This site poses a mixed chemical problem. Its strands present hydrophobic side chains beside charged and polar ones, with a helical histidine and a flexible, glycine-rich tail also within reach. A binder has to cover the greasy parts without stranding the polar groups.

The target is a bacterial DUF4258 domain-containing protein, possibly just one domain of it: MRELVRTGRYVMTIHALDAMEDDELTVFDVERCFLTGRIVERQRDRARREWKYLVEGWLTDGSRAAVIAKVTRTGRLVVLTVYLGETGG

The starting design is an antibody Fv: VH: QVQLVESGGGLVQPGGSLRLSCAASGFTFDDYDMSWVRQAPGKGLEWVSAIDAYFGKTYYADSVKGRFTISRDNSKNTLYLQMNSLRAEDTAVYYCARVVRRRMTQIDIDVWGQGTLVTVSS VL: QSALTQPASVSGSPGQSITISCTGTSSDIGGSGYVSWYQQHPGKAPKLMIYGNSNRPSGVSNRFSGSKSGNTASLTISGLQAGDEADYYCSSYISGTNKLVFGTGTKVEIK

Co-folded model of the target and the binder:
Amino acid sequence: MRELVRTGRYVMTIHALDAMEDDELTVFDVERCFLTGRIVERQRDRARREWKYLVEGWLTDGSRAAVIAKVTRTGRLVVLTVYLGETGG
Amino acid sequence: QVQLVESGGGLVQPGGSLRLSCAASGFTFDDYDMSWVRQAPGKGLEWVSAIDAYFGKTYYADSVKGRFTISRDNSKNTLYLQMNSLRAEDTAVYYCARVVRRRMTQIDIDVWGQGTLVTVSS
Amino acid sequence: QSALTQPASVSGSPGQSITISCTGTSSDIGGSGYVSWYQQHPGKAPKLMIYGNSNRPSGVSNRFSGSKSGNTASLTISGLQAGDEADYYCSSYISGTNKLVFGTGTKVEIK
Repeated sequence: MRELVRTGRYVMTIHALDAMEDDELTVFDVERCFLTGRIVERQRDRARREWKYLVEGWLTDGSRAAVIAKVTRTGRLVVLTVYLGETGG
Repeated sequence: QVQLVESGGGLVQPGGSLRLSCAASGFTFDDYDMSWVRQAPGKGLEWVSAIDAYFGKTYYADSVKGRFTISRDNSKNTLYLQMNSLRAEDTAVYYCARVVRRRMTQIDIDVWGQGTLVTVSS
Repeated sequence: QSALTQPASVSGSPGQSITISCTGTSSDIGGSGYVSWYQQHPGKAPKLMIYGNSNRPSGVSNRFSGSKSGNTASLTISGLQAGDEADYYCSSYISGTNKLVFGTGTKVEIK
């Protein structure tokens, strides 16, 4: 998963882009969340042969966030949504 | 136009079962957590159950745990509530609710259906 | 989890301001939980009026404002109008869970 982020081999859904815009987040914030974060939950979608991940990490400004993403059968990383965390509050 | 339409309410005996459905339209159903909220006649709102969008995890109020089952079928844009072992206290209007999680601890309901009445009476 | 505590009713005259309180615990309002407020007219579904303690959804009048301090959230309705006569419910996330709790509800009466 981190290698896909480092090489830019990922996409954002429209829902994820809307969530990013609502929270004034950039692509760099999402990338940092992946690179600093840990997988909190992982689930296999056996019918689609995909993995879903909940990753909690840190944004570029040091605040906390969560990213929900999937890895498709072909190995693509798809960011499904982003939301801010409880850290500091 | 975002819309939630409940169905399946009715009159049922204590100990009986009923299945509620909620048809969703006008939004990407797969991306939203969903919830059921009920309101007994003349009473306040009571959160009943929720199901998350991406992991299918389910959550229940203590008053219904073990008797009610929330589920969703994303291919049909439909939320369900299977209600078993019904009691008089379950008599209420049941609302389908679209949940928005804006932060880890910020959850609100931005779209409500019009409700379906469940009456549990002998 | 006990319901959040609200007064049973609050009344005011047309054009006045009123405030509805919503009191919880350190597990919900007093913690990291954000408060929402819902308006419900008789026989109708609830409508979201305030989210995130103080934010208004598009289409909600700026006469509605929300705040939170300690274990208590408040909804203020300024410039009371006949259309504001309804039941109002607060809600909060319960810390460490994925559950919501609603307040007991407040009936707003004009006059």

Numbering runs sequentially along each chain and follows no antibody scheme. All structures and binding effects described here are computed by a structure prediction model, and none is measured at the bench.

## Trial 1: heavy-chain 104

Changing M to G at heavy-chain position 104 reduces predicted binding. This CDR-H3 methionine lies against target E56, A65, A66 and G85, and forms a backbone-to-backbone hydrogen bond with target L84. With glycine, the model finds no reliable binding mode. Glycine could in principle keep that bond, so lost side-chain packing and a looser loop are the likely costs.

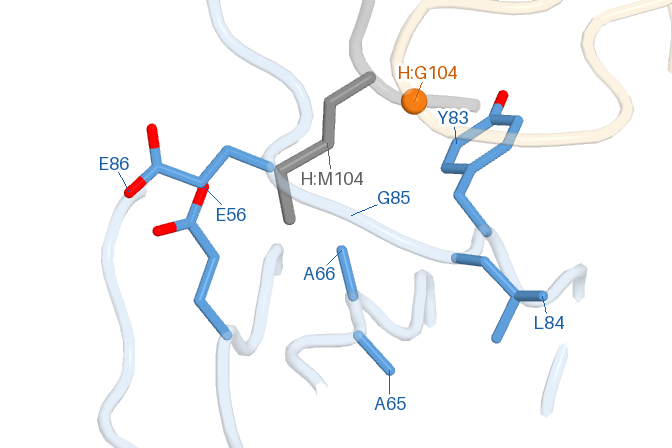
Heavy-chain M to G at 104 near target E56, A66 and L84, with the old side chain gray, the new one orange and target residues blue. In every panel, a dashed line is a polar contact in that particular model; the text counts only contacts that most of the models share.

## Trial 2: heavy-chain 54

Y to D at heavy-chain position 54 underperforms in silico. The CDR-H2 tyrosine covers target I68, L80 and T81 and makes a backbone hydrogen bond with target K52. The aspartate variant cannot be placed with confidence. A short, charged side chain is probably a poor substitute for a ring over this largely hydrophobic patch.

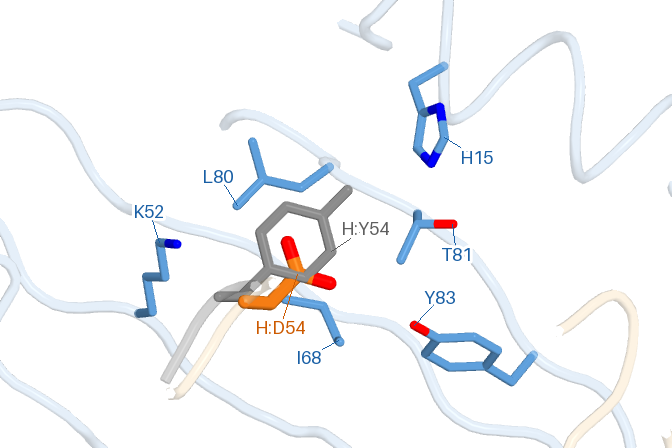
Heavy-chain Y to D at 54, with target K52, I68, L80 and T81.

## Trial 3: heavy-chain 32 and 103

Pairing Y to N at heavy-chain position 32 with R to F at heavy-chain position 103 is predicted to diminish binding sharply. In the baseline, Y32 of CDR-H1 touches target H15, and R103 of CDR-H3 rests on target L84. The double mutant has no dependable docked structure, and this trial cannot divide the blame between its mutations.

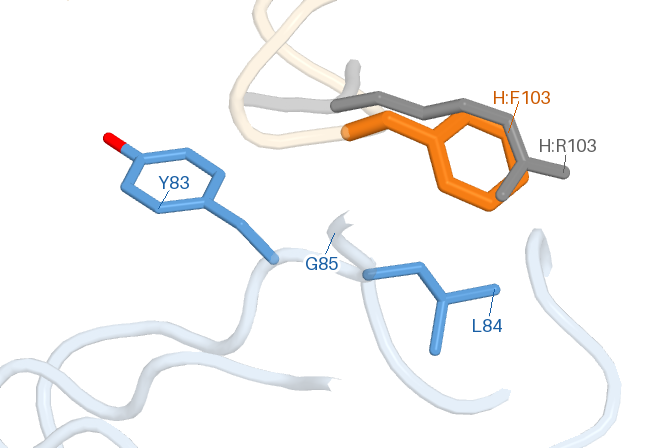
Heavy-chain R to F at 103, with target Y83, L84 and G85.

## Trial 4: heavy-chain 105

T to D at heavy-chain position 105 outperforms the baseline in silico and is carried forward. The CDR-H3 threonine only grazes target E86, and aspartate puts a negative charge near that glutamate, which would ordinarily be unfavorable. Elsewhere, heavy-chain M104 gains packing against target L84, while heavy-chain Y32 loses touch with target H15. The loop may settle differently, but the contacts do not clearly explain the gain.

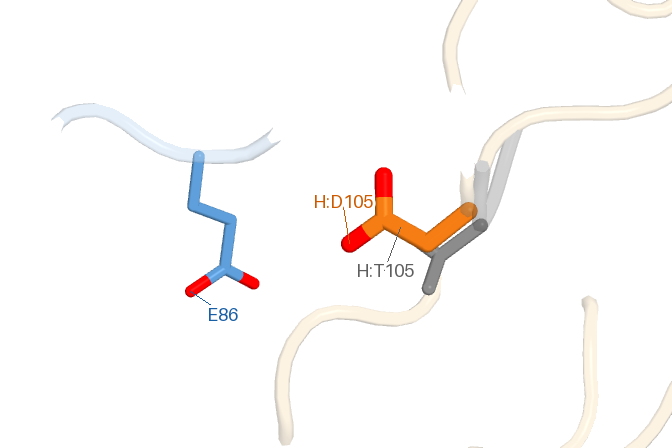
Heavy-chain T to D at 105, beside target E86.

## Trial 5: heavy-chain 103

Predicted binding is greatly reduced by R to P at heavy-chain position 103. Arginine lies along target L84, whereas the proline variant yields no trustworthy complex. Proline removes reach and charge and also restricts the backbone, right beside the residue that hydrogen-bonds to target L84. Any of these could contribute.

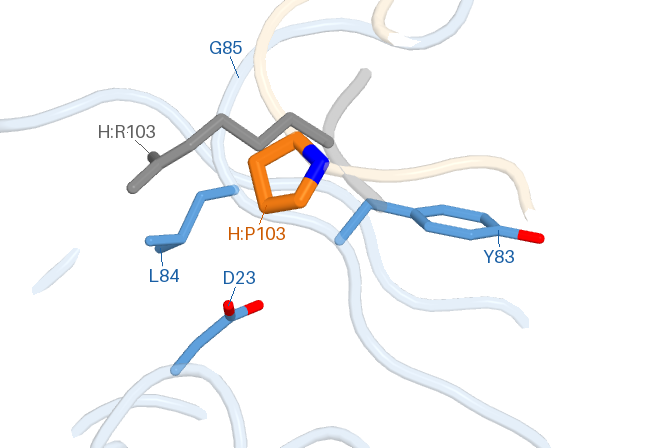
Heavy-chain R to P at 103, with target D23, Y83 and L84.

## Trial 6: heavy-chain 103

R to L at heavy-chain position 103 is expected to hurt a great deal. Leucine looks like a natural partner for target L84, yet the model can no longer dock the antibody convincingly. Arginine apparently supplies more than hydrophobic contact, perhaps through its length or charge, although it shows no salt bridge.

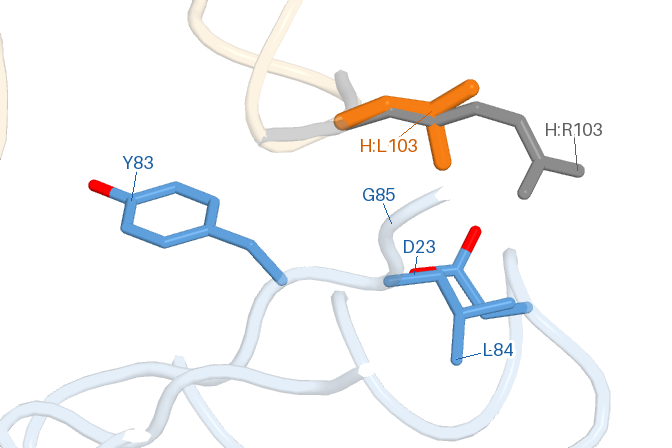
Heavy-chain R to L at 103, with target D23, Y83 and L84.

## Trial 7: heavy-chain 31

D to Y at heavy-chain position 31 is predicted to boost binding substantially, and it joins the baseline. Both residues contact target H15 from CDR-H1, but an aromatic ring plausibly gives the histidine a broader surface to lean on.

Other contacts shift too. Heavy-chain Y54 gains a hydrogen bond to target H15, and heavy-chain M104 trades target E56, R64 and A65 for target L54 and E86. The benefit may therefore involve a reseating of the wider interface.

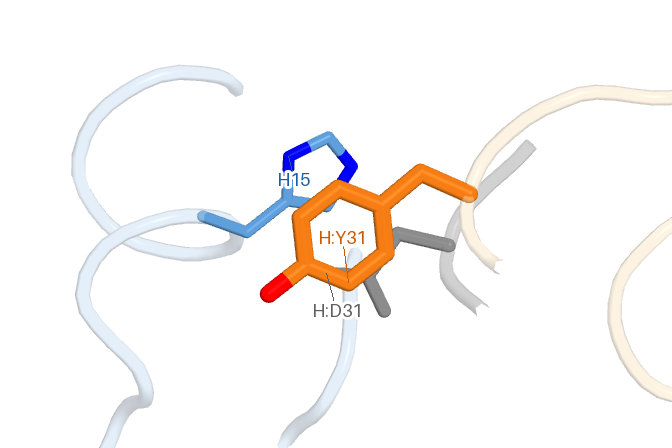
Heavy-chain D to Y at 31, beside target H15.

## Trial 8: light-chain 34

With Y to F at light-chain position 34, predicted binding is essentially unchanged, and the baseline keeps tyrosine. Neither residue makes a consistent contact with the target from this CDR-L1 position, so the hydroxyl seems to have little to do at the interface.

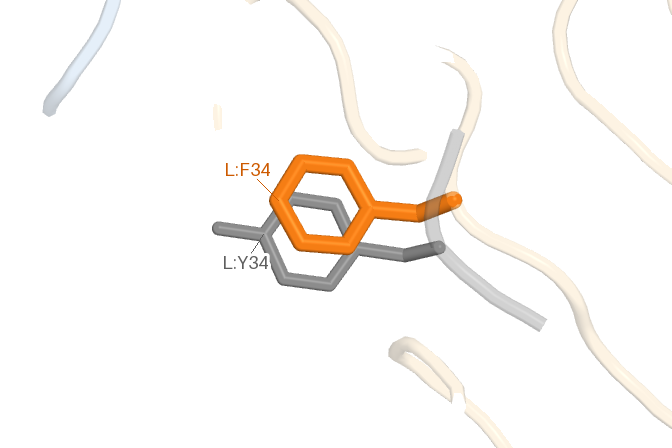
Light-chain Y to F at 34, with no target residue close enough to draw.

## Trial 9: heavy-chain 54

Y to V at heavy-chain position 54 underperforms badly in silico. The tyrosine now hydrogen-bonds to target H15 in addition to its contacts with target K52, I68, L80 and T81. With valine, the binding mode becomes uncertain. Taken with the aspartate result, this suggests that hydrophobicity alone is insufficient and that the position needs tyrosine's size, and possibly its hydroxyl.

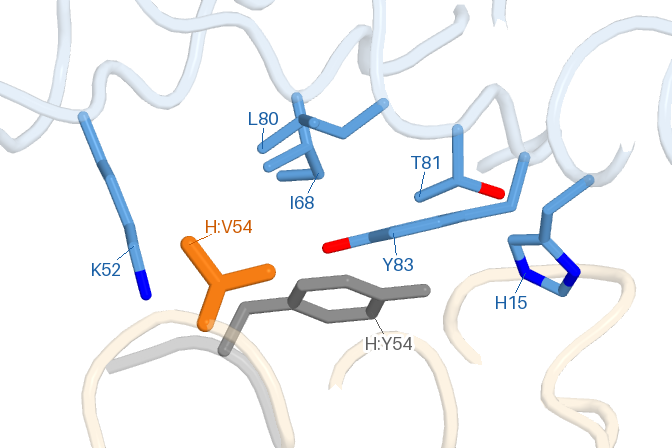
Heavy-chain Y to V at 54, with target H15, I68, L80 and T81.

## Trial 10: heavy-chain 104

Swapping M to R at heavy-chain position 104 is predicted to diminish binding markedly. Arginine keeps the backbone bond to target L84 and the contact with target E86. It adds a salt bridge to target E56 and reaches target T87, hydrogen-bonding to its backbone.

However, methionine's packing against target L54, A66, Y83 and G85 is gone, as is a hydrogen bond from light-chain Y93 to the target T87 backbone. As with glycine, lost nonpolar packing is a plausible cause, and the new polar contacts apparently do not repay it.

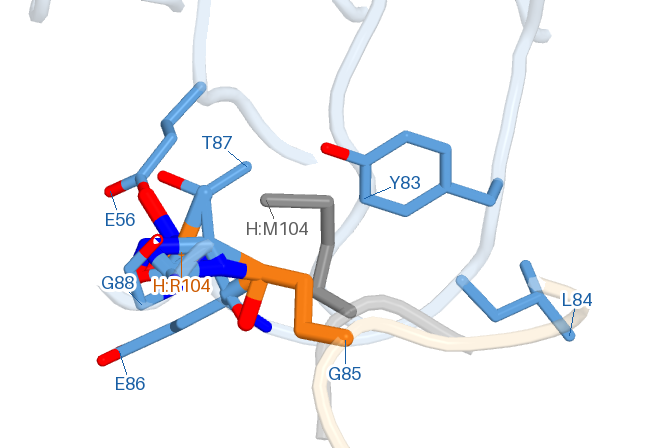
Heavy-chain M to R at 104, with target E56, L84, E86 and T87.

## Trial 11: heavy-chain 103

R to Y at heavy-chain position 103 is expected to hurt severely. In place of the baseline, with arginine against target L84, the model gives only an uncertain arrangement. A large ring with a polar tip thus does not stand in for arginine either. Proline, leucine and tyrosine all lack its positive charge and long, flexible chain, but the trials do not separate those properties.

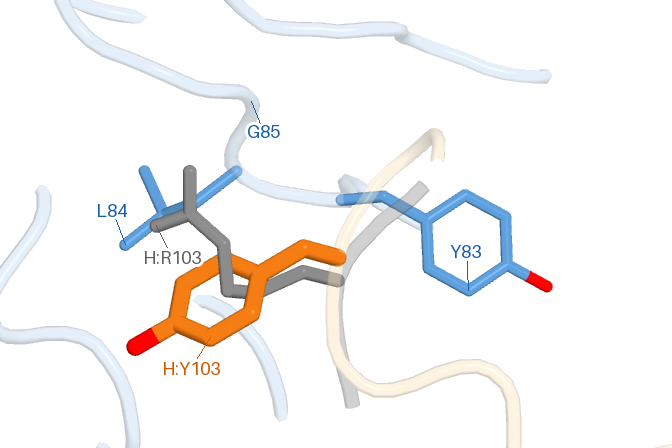
Heavy-chain R to Y at 103, with target Y83, L84 and G85.

## Trial 12: heavy-chain 31

Y to F at heavy-chain position 31 reduces predicted binding. Phenylalanine still sits against target H15, while light-chain Y93 loses its hydrogen bond to the target T87 backbone. The hydroxyl seems to matter, but it has no identified partner, so the contacts leave the reason open.

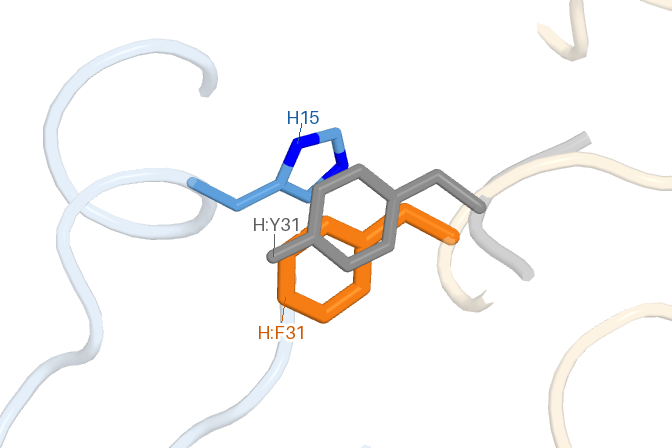
Heavy-chain Y to F at 31, beside target H15.

## Trial 13: heavy-chain 55 and light-chain 96

Together, F to H at heavy-chain position 55 and G to N at light-chain position 96 underperform by a wide margin in silico. F55 of CDR-H2 nestles among target E41, Q43, K52, Y53, L54 and I68, with a backbone hydrogen bond to target Q43. G96 of CDR-L3 only brushes target T87 and G88.

No credible complex emerges for the pair. A more polar ring in that snug site is a reasonable suspect, but neither mutation is tested alone.

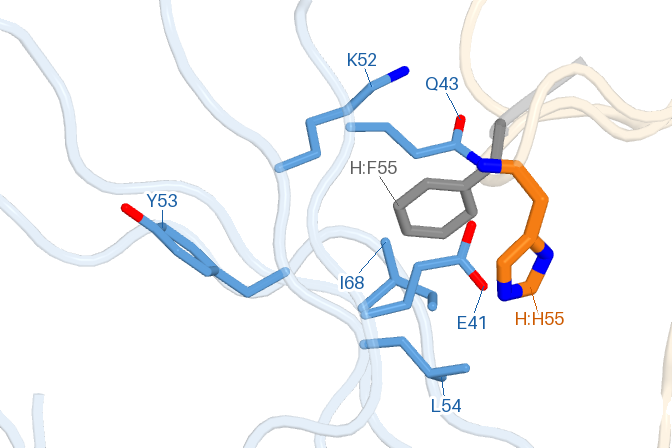
Heavy-chain F to H at 55, with target E41, Q43, Y53, L54 and I68.

## Trial 14: heavy-chain 101

Predicted binding is heavily reduced by R to W at heavy-chain position 101. This CDR-H3 arginine lies against target Y83, and the tryptophan variant has no well-defined placement. Arginine can pair with an aromatic face through a cation–π interaction, which a neutral, bulkier indole would forfeit, though that explanation is only an inference.

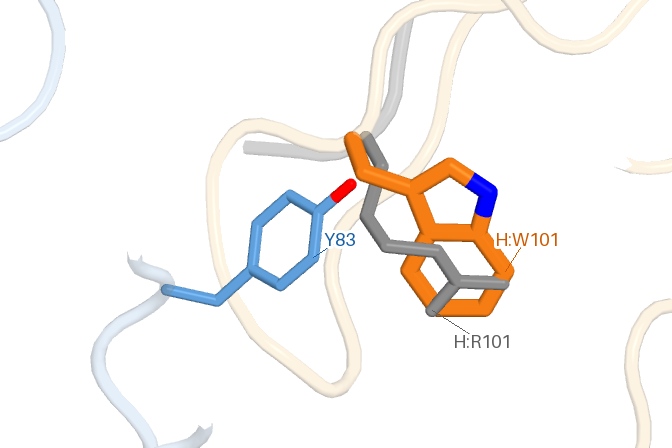
Heavy-chain R to W at 101, beside target Y83.

## Trial 15: heavy-chain 100 and light-chain 96

Combining V to Q at heavy-chain position 100 with G to S at light-chain position 96 improves predicted binding, and both are kept. Neither valine nor glutamine engages the target consistently from CDR-H3. At light-chain 96, the faint contact moves from target T87 and G88 to target G88 and G89.

Light-chain Y93 again loses its bond to target T87, so that bond appears dispensable. The contacts do not account for the gain, and neither mutation can be credited individually.

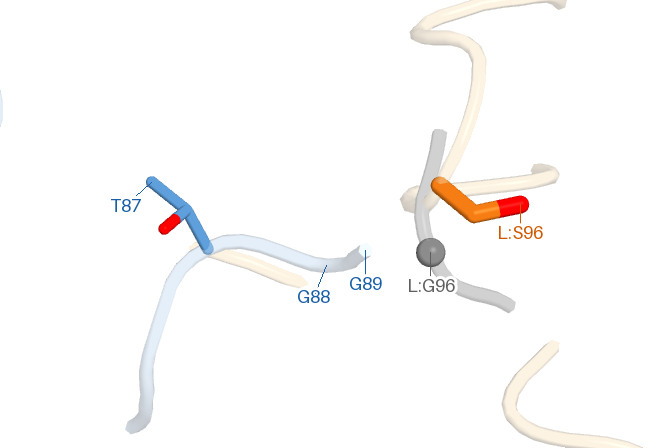
Light-chain G to S at 96, with target T87, G88 and G89.

## The resulting design

The best design overall carries heavy-chain Y31, Q100 and D105 plus light-chain S96. It far outperforms the starting design in silico, with a confidently modelled interface.

Its sequence is: VH: QVQLVESGGGLVQPGGSLRLSCAASGFTFDYYDMSWVRQAPGKGLEWVSAIDAYFGKTYYADSVKGRFTISRDNSKNTLYLQMNSLRAEDTAVYYCARVQRRRMDQIDIDVWGQGTLVTVSS VL: QSALTQPASVSGSPGQSITISCTGTSSDIGGSGYVSWYQQHPGKAPKLMIYGNSNRPSGVSNRFSGSKSGNTASLTISGLQAGDEADYYCSSYISSTNKLVFGTGTKVEIK

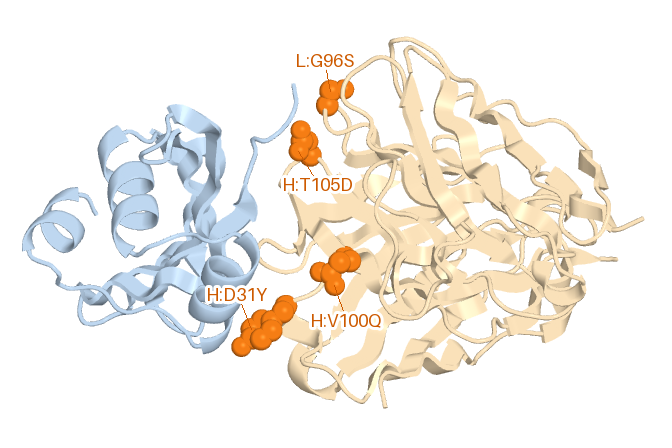
The whole final complex, with the target pale blue, the binder pale orange and side chains that differ from the start as orange spheres.

## What this target wants

The predictions favor an interface carried by the heavy chain. Target H15 is best served by tyrosine at heavy-chain 31, ahead of phenylalanine or aspartate. Tyrosine at heavy-chain 54 links that histidine to the hydrophobic patch at target I68 and L80. Heavy-chain F55 covers the neighboring strand surface and K57 forms a salt bridge with target E41, though neither is varied alone.

In CDR-H3, the predictions favor arginines at 101 and 103 against target Y83 and L84. They also favor a flexible, nonpolar methionine at 104, which reaches target L54 and A66 while its backbone pairs with target L84.

They disfavor shrinking heavy-chain 54 or 104, replacing those arginines with hydrophobic or aromatic residues, and trading the methionine's packing for a salt bridge. Peripheral positions such as heavy-chain 100 and 105 and light-chain 96 can accept polar side chains, although the contacts do not show why those designs are expected to bind better.